Designing a nanobody against a Chloroflexota UPF0102 protein

The target is F4Y95_00310, a UPF0102 protein from a Chloroflexota bacterium. The site spans a helical stretch, a neighbouring strand and the acidic C-terminal tail. All structures and binding outcomes here are computer predictions, with no laboratory measurement behind them.

Target sequence: MPPLPDRKPDSKQALGTAGEDLAATYLQSRGYRIVERNYRRRWGEADIIAVDADGTQVIVEVRSRSDRRYAVEAAQSVGPRKQRQLRRLAHGWLAEQESEIDIRVDVMIIAPDHSGRLAVVAHIQDAIEDEPIDD

Starting nanobody: ELQLVESGGGLVQAGGSLTVSCAASGRISRLKILGWSRQAPGKERELVAVIIPNNPPLYADTVKGRFTISRDNAKNTLYLQMNSLKPEDTAMYYCAAIKFGLDPAEYWGQGTQVTVSG

Backbone model:
Amino acid sequence: MPPLPDRKPDSKQALGTAGEDLAATYLQSRGYRIVERNYRRRWGEADIIAVDADGTQVIVEVRSRSDRRYAVEAAQSVGPRKQRQLRRLAHGWLAEQESEIDIRVDVMIIAPDHSGRLAVVAHIQDAIEDEPIDD
Amino acid sequence: ELQLVESGGGLVQAGGSLTVSCAASGRISRLKILGWSRQAPGKERELVAVIIPNNPPLYADTVKGRFTISRDNAKNTLYLQMNSLKPEDTAMYYCAAIKFGLDPAEYWGQGTQVTVSG
């Protein structure tokens, strides 16, 4: 039995929920601890808030598609406007914390694999921060 | 700002192979999403392949198994190797990049034409 609905989710809500469940399970299998799901405030919403194996808090935006053909399109959805939106969310979350902590924002793309079961197609880590790179 | 210039397009027979290149004017190693899109006459532009760091490349189903996207960070160049070409692959091919960070941006090249005959 797949851990998520098979083939064809009944609605956008069901697909989103199934995708978020899969994302959470995937993160836990990678050593993350889930802190909160469906976090909502006036300044933004986060699908998953987790802590990675190193202790970094991670806000996870989950992008689900019902057809693998649209998974490539979902990668495009992480453009400049979306990045600014996620940055604002991260700053709001930090403002609610009592201590200074490391934080990052990740994007996960969920879509059916070739058998029709939902799978993590991509995990884009650190989606709102420039990383220093040796020249 | 960052400039992307495609090259390597041309005319090729069905079943043939072609590699197109995208030269960047700056470092591509800081770009989190690098990809190729194409637009055939009368059609909307479609994304055909992307590289996302630490993830397998993603391909549109219409090209999977035939096209390979890769990059050379030292040369600041993105590649699309196209094998088993079909007439429906005829299109203008565009390189695209998304810059992440404090000053996010999206960059596109001007395109290179690939025409598959036969």
């Amino acid at each position: 039995m797949p851990p998520l609905p098979d083939r064809k989710p009944d609605s956008k809500q069901a697909l989103g929920t199934a995708g978020e469940d899969l994302a959470a399970t995937y993160l836990q299998s990678r050593g993350y601890r889930i802190v909160e799901r469906n976090y909502r405030r006036r300044w933004g919403e986060a699908d998953i808030i987790a802590v990675d194996a190193d202790g970094t808090q991670v806000i996870v935006e989950v992008r689900s598609r019902s057809d693998r053909r649209y998974a490539v399109e979902a990668a495009q959805s992480v453009g400049p406007r979306k990045q600014r939106q996620l940055r604002r969310l991260a700053h709001g979350w930090l403002a609610e914390q009592e201590s200074e902590i490391d934080i990052r924002v990740d994007v996960m793309i969920i879509a059916p694999d070739h058998s029709g079961r939902l799978a993590v197609v991509a995990h884009i880590q650190d989606a709102i921060e420039d990383e220093p790179i040796d020249d | 700002e960052l400039q992307l210039v495609e090259s390597g397009g041309g005319l090729v027979q069905a079943g043939g192979s072609l590699t197109v290149s995208c030269a960047a004017s700056g470092r591509i190693s800081r770009l989190k999403i690098l990809g190729w899109s194409r637009q055939a006459p009368g059609k909307e532009r479609e994304l055909v392949a992307v590289i996302i760091p630490n993830n397998p490349p993603l391909y549109a189903d219409t090209v999977k198994g035939r096209f390979t996207i890769s990059r050379d960070n030292a040369k600041n160049t993105l590649y699309l190797q196209m094998n088993s070409l079909k007439p429906e692959d005829t299109a203008m091919y565009y390189c695209a990049a998304i810059k992440f960070g404090l000053d996010p941006a999206e960059y596109w090249g001007q395109g290179t034409q690939v025409t598959v005959s036969g």

At the start, CDR2 lies along target Val121 to Ile124, CDR3 sits around target Pro80 and Gln83, and CDR1 reaches target Ala75, Gln125 and Ile133. Every mutation is in the nanobody, and each mutant is built on the running best, initially this starting design.

I52L+I98W+A105V changes Ile52, which rests on target Ile124, plus Ile98 and Ala105, which graze the target's helical stretch. The mutant is predicted to bind more weakly and is dropped. It has no reliable pose, so crowding by the tryptophan is only a guess.

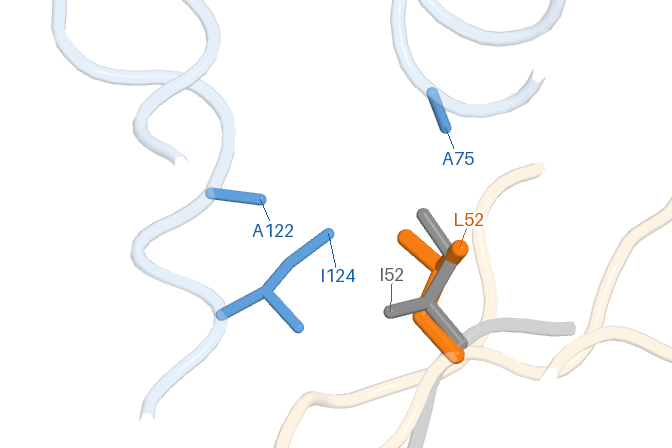
I52L near target Ala75, Ala122 and Ile124, with the old side chain gray, the new one orange and target residues blue. The close-ups each come from a single predicted structure, whose polar contacts are dashed; the text follows the consensus of the predictions, so the two can differ.

K32N+L58N replaces Lys32, which hydrogen bonds to the backbone of target Gln125, and Leu58, which lies against target Val121. Predicted binding weakens. The model cannot place this mutant with confidence, perhaps because asparagine offers neither lysine's reach nor leucine's greasy surface.

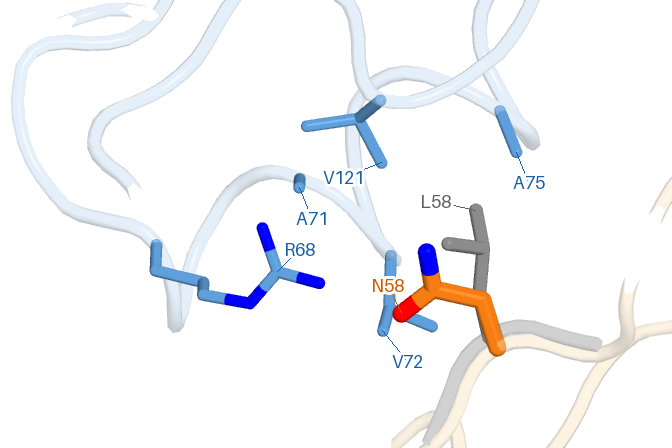
L58N with target Val72, Ala75 and Val121.

In I33T+N55I, the old Ile33 contacts target Ala75, while Asn55 touches target Ala122 and hydrogen bonds to the His123 backbone. This pair is expected to bind more weakly. Its pose is uncertain, but isoleucine cannot form a side-chain hydrogen bond and threonine has less nonpolar surface, so either could contribute.

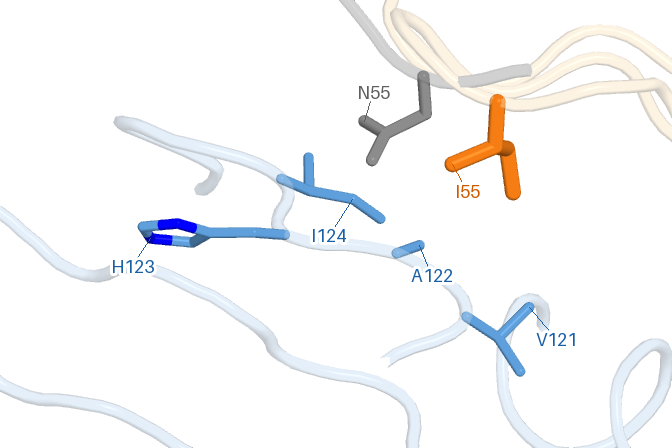
N55I beside target Val121 to Ile124.

K32D+L102E alters Lys32, with its bond to target Gln125, and Leu102, which brushes target Arg87 and Asp130. The prediction is weaker binding, without a dependable pose. Two new carboxylates may be unwelcome beside the acidic tail.

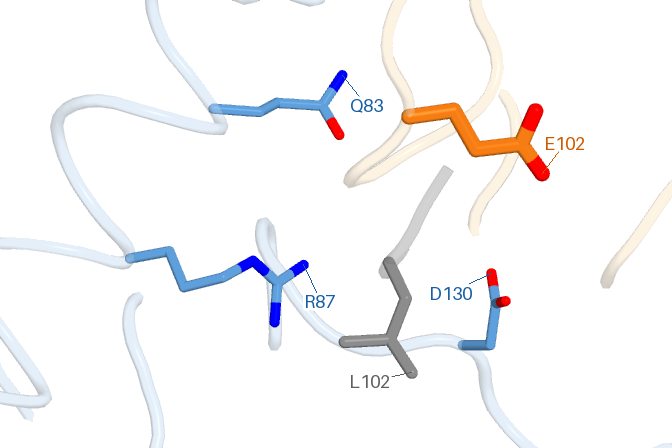
L102E with target Gln83, Arg87 and Asp130.

R30F+G101V+P104A takes Arg30 off target Ile133 and Pro104 off target Pro80 and Gln83. It also replaces Gly101, whose backbone hydrogen bonds to target Gln83 and Arg87. Modelled binding is weaker, so the starting design stays. No clear pose emerges, though replacing both a glycine and a proline could reshape CDR3.

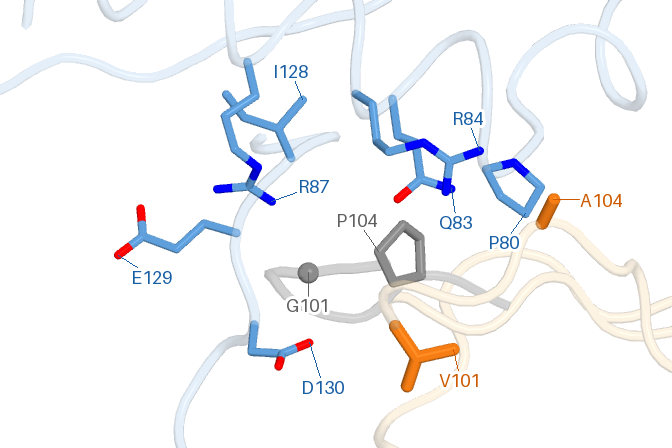
G101V and P104A near target Pro80, Gln83 and Arg87.

P53T+L102S changes Pro53, which has no consistent contact, and Leu102, at the edge of target Arg87 and Asp130. This mutant is predicted to bind more tightly and becomes the running best. Thr53 only grazes target His123, and Ser102 target Pro80, but the nanobody shifts. Lys32, Ile52 and Phe100 gain packing on target Ile124, Ala122 and Ala75 respectively, while some framework contacts go. The benefit may come from this reseating, with neither mutation separately creditable.

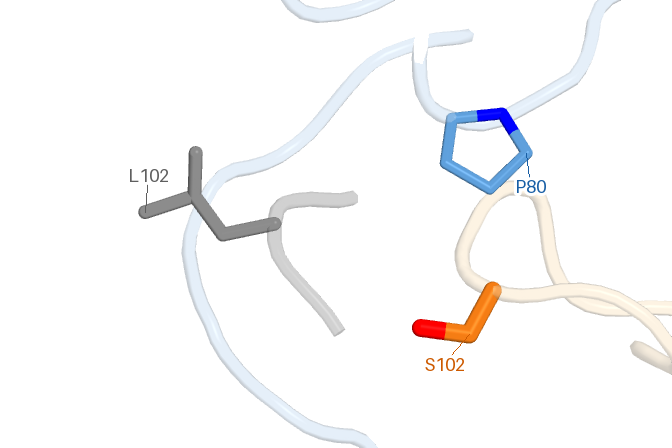
L102S beside target Pro80.

K32N alone replaces a lysine that now leans on target Ile124 and forms a salt bridge with target Glu129. Binding is predicted to weaken, and Lys32 stays. Asn32 hardly reaches target Ile124, the pose moves, and Phe100 loses target Ala127. Despite new contacts elsewhere, lysine's length and charge appear to be missed.

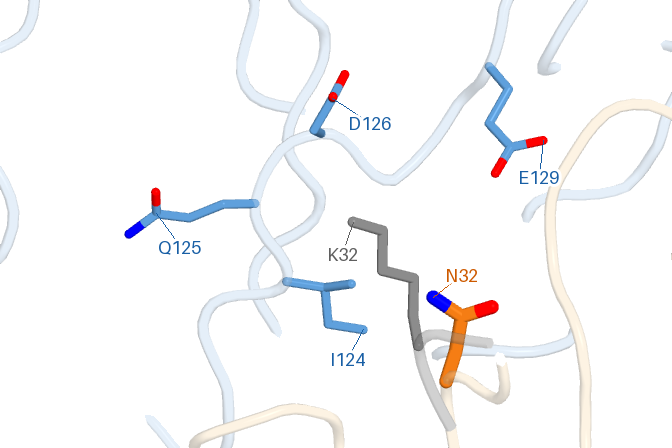
K32N with target Ile124, Gln125 and Glu129.

N54L+K99V+G101H changes Asn54 and Lys99, neither in regular contact, and Gly101, whose backbone bonds to target Gln83. The mutant is computed to bind more weakly and is discarded. Its placement is unreliable, but one possibility is that position 101 lacks room for a side chain.

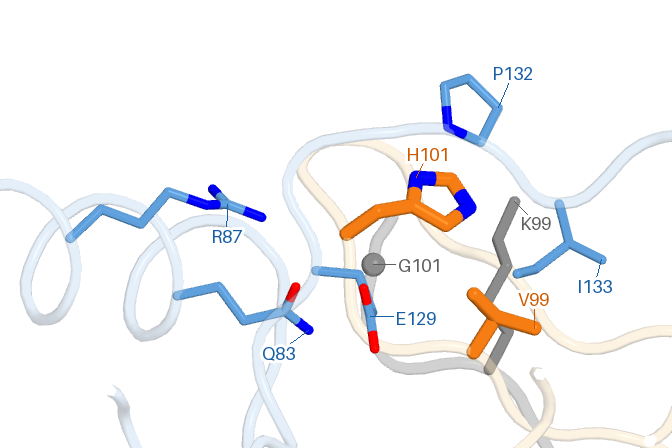
G101H and K99V with target Gln83, Arg87 and Ile133.

F100L swaps out a ring that sits against target Ala75, Gln83 and Ala127. Predicted binding tightens, and Leu100 is carried forward. It keeps only the Ala75 contact, and Gly101 loses its bond to target Gln83, so the contacts do not explain the gain. A smaller side chain may simply fit more easily.

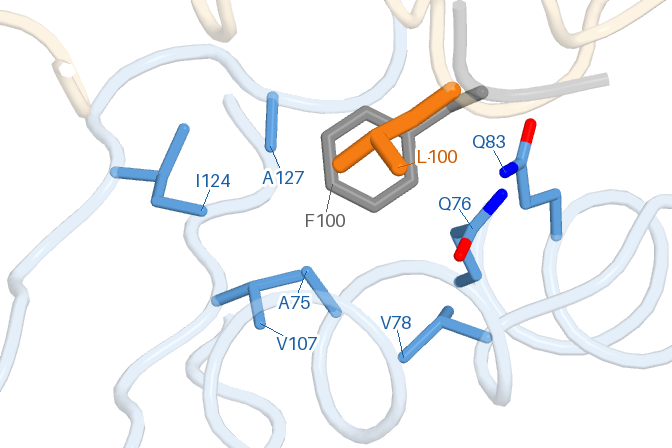
F100L among target Ala75, Gln83 and Ala127.

I52V+Y59E+G101L alters Ile52, nestled against target Ala122 and Ile124, Tyr59, which has no stable contact, and Gly101, now just brushing target Gln83. This one is predicted to bind far more weakly and is dropped. There is no trustworthy pose, but lost strand packing and added bulk at 101 are both plausible causes.

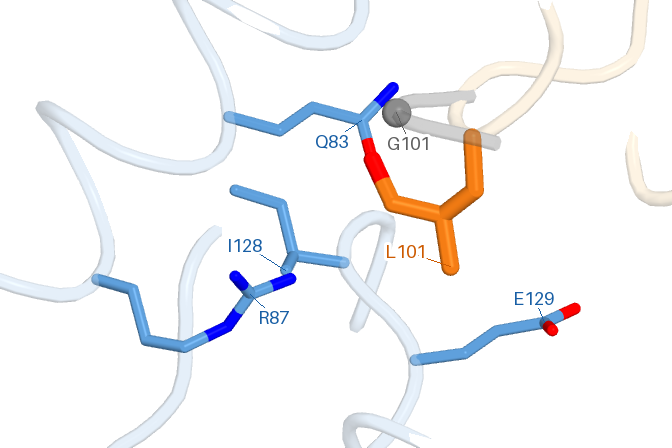
G101L with target Gln83, Arg87 and Ile128.

R30Y replaces an arginine currently salt-bridged to target Glu131. Predicted binding is essentially unchanged, so Arg30 stays. Tyr30 merely skims target Pro132, suggesting that the salt bridge adds little, as is common for exposed ion pairs.

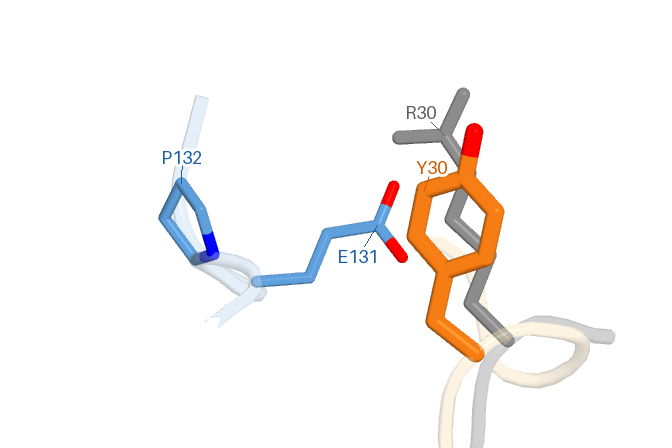
R30Y beside target Glu131 and Pro132.

L31F+L100T changes Leu31, which has no lasting contact, and Leu100, which touches target Ala75. The mutant is expected to bind about as tightly as the running best and is not kept. In a shifted pose, Phe31 meets target Ile133, while Thr100 touches target Gln83 and hydrogen bonds to the Glu129 backbone. These gains may only offset leucine's lost packing.

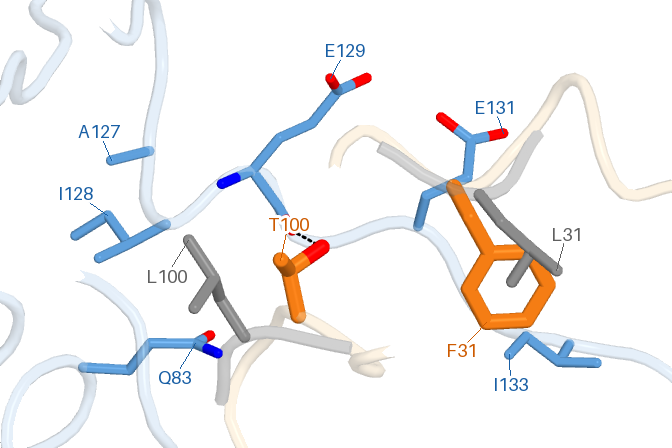
L100T and L31F with target Gln83, Glu129 and Ile133.

L31I+I98V+S102F trims Ile98, which lies against target Gln76, and replaces Leu31 and Ser102, neither steadily engaged. Tighter binding is predicted, making this the running best. Ile31 reaches target Ile133, and Val98 retains target Gln76. Phe102 spreads across target Gln83, Arg84, Arg87 and Ile128, and the backbones of Gly101 and Phe102 both bond to that glutamine. Better coverage of helix and tail probably helps, though the mutations' shares are unknown.

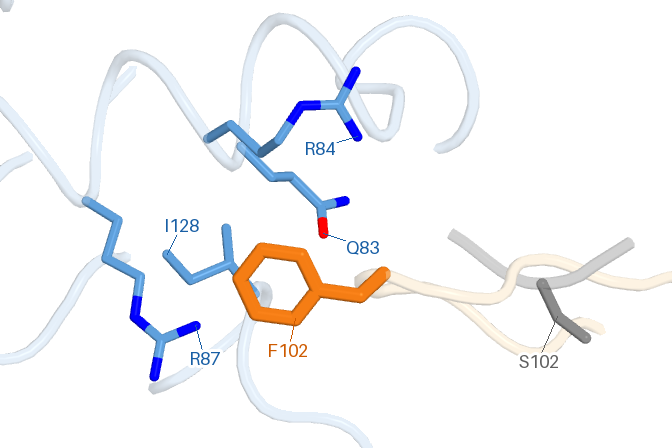
S102F with target Gln83, Arg84, Arg87 and Ile128.

I31T+K32H+V98N changes Ile31 on target Ile133, Lys32 on target Ile124 and Gln125, and Val98 on target Gln76. Predicted binding is much weaker, and the running best stands. The pose shifts, with Thr31 hydrogen bonding to target Glu129, Asn98 bonding to target Gln76, and new salt bridges forming elsewhere. However, His32 loses steady contact, and the bonds from Phe102 to target Gln83 and Glu106 to target Gln76 disappear. The new polar contacts, which compete with water, apparently cannot compensate.

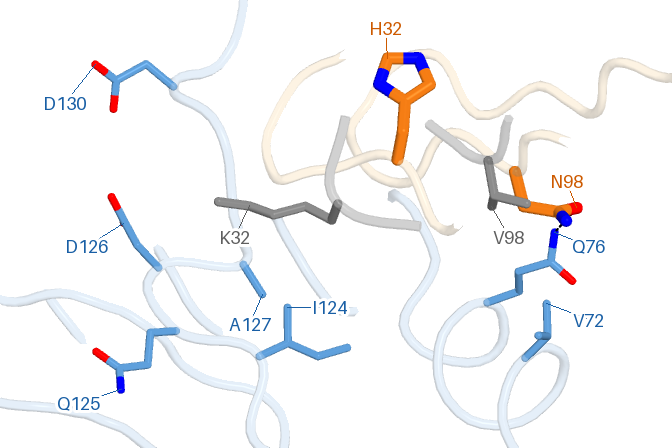
K32H and V98N with target Val72, Gln76, Ile124 and Gln125.

I33A+P104F+E106Y replaces Ile33, now against target Val72, Pro104, against target Pro80, and Glu106, hydrogen bonded to target Gln76. The mutant is modelled as binding far more weakly and is set aside. It finds no convincing pose, possibly because alanine leaves a gap while the two rings crowd the helical stretch.

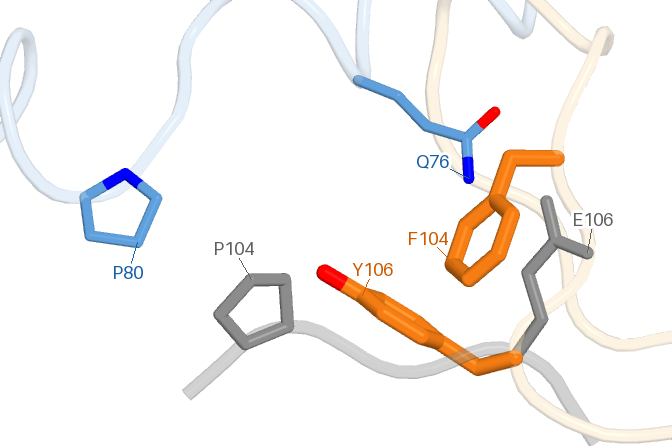
E106Y and P104F beside target Gln76 and Pro80.

R27Y+Y59L+F102S changes Arg27 and Tyr59, which lightly touch target Ile133 and Arg68 respectively, and Phe102, which covers target Gln83, Arg84, Arg87 and Ile128. It is predicted to bind more tightly and is kept. Tyr27 forms a backbone-to-backbone hydrogen bond with target Ile133, Arg30 gains a bond to the backbone of target Pro132, and Leu59 remains peripheral. Ser102 gives up the ring's packing but keeps the backbone bond to target Gln83 and engages target Asp130 through both backbone and side chain. A better hold on the tail may outweigh the lost packing, although serine is never compared with phenylalanine alone.

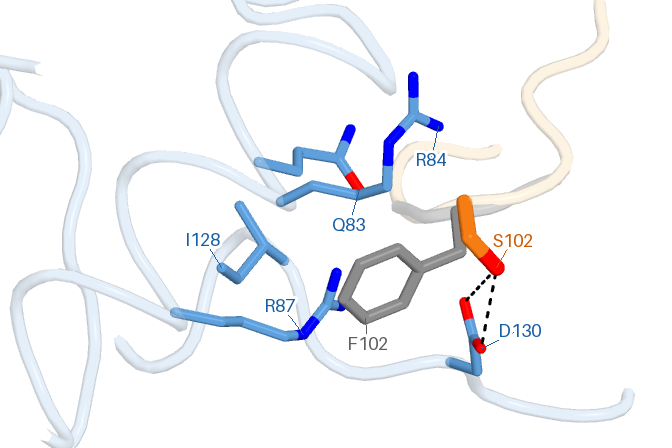
F102S with target Gln83, Arg87 and Asp130.

That mutant is the overall best, predicted to bind far more tightly than the start, with a confidently modelled interface. It carries R27Y+L31I+P53T+Y59L+I98V+F100L+L102S.

Final nanobody: ELQLVESGGGLVQAGGSLTVSCAASGYISRIKILGWSRQAPGKERELVAVIITNNPPLLADTVKGRFTISRDNAKNTLYLQMNSLKPEDTAMYYCAAVKLGSDPAEYWGQGTQVTVSG

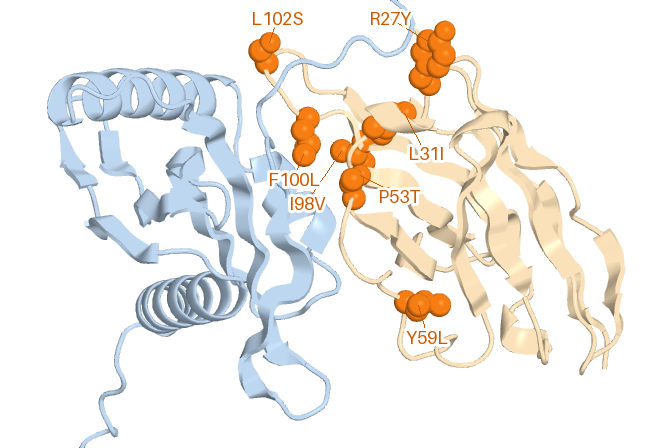
The final complex, with the target pale blue, the nanobody pale orange and side chains that differ from the start as orange spheres.

Along the target's strand, the predictions favor aliphatic packing from nanobody Ile52 and Leu58, with Asn55 and Lys32 hydrogen bonding to the target backbone. Of these, the long, positive Lys32 has the most direct support, since replacing it alone weakens predicted binding.

Against the helical stretch, they favor modest nonpolar side chains at nanobody Ile33, Val98, Leu100 and Pro104, with leucine preferred over phenylalanine at 100. Glu106 bonds to target Gln76, and the backbone of Gly101 and Ser102 holds target Gln83. At the tail, nanobody Tyr27 and Ile31 meet target Ile133, while position 102 accommodates either a hydrogen-bonding serine or a packing phenylalanine.

The predictions disfavor replacing nanobody Lys32 and, less certainly because these mutations come in groups, adding a side chain at Gly101, shrinking Ile33, or putting large rings at 98, 104 and 106. Extra polar contacts alone are a poor guide here: the favored designs keep the strand contacts while fitting closely against both helix and tail.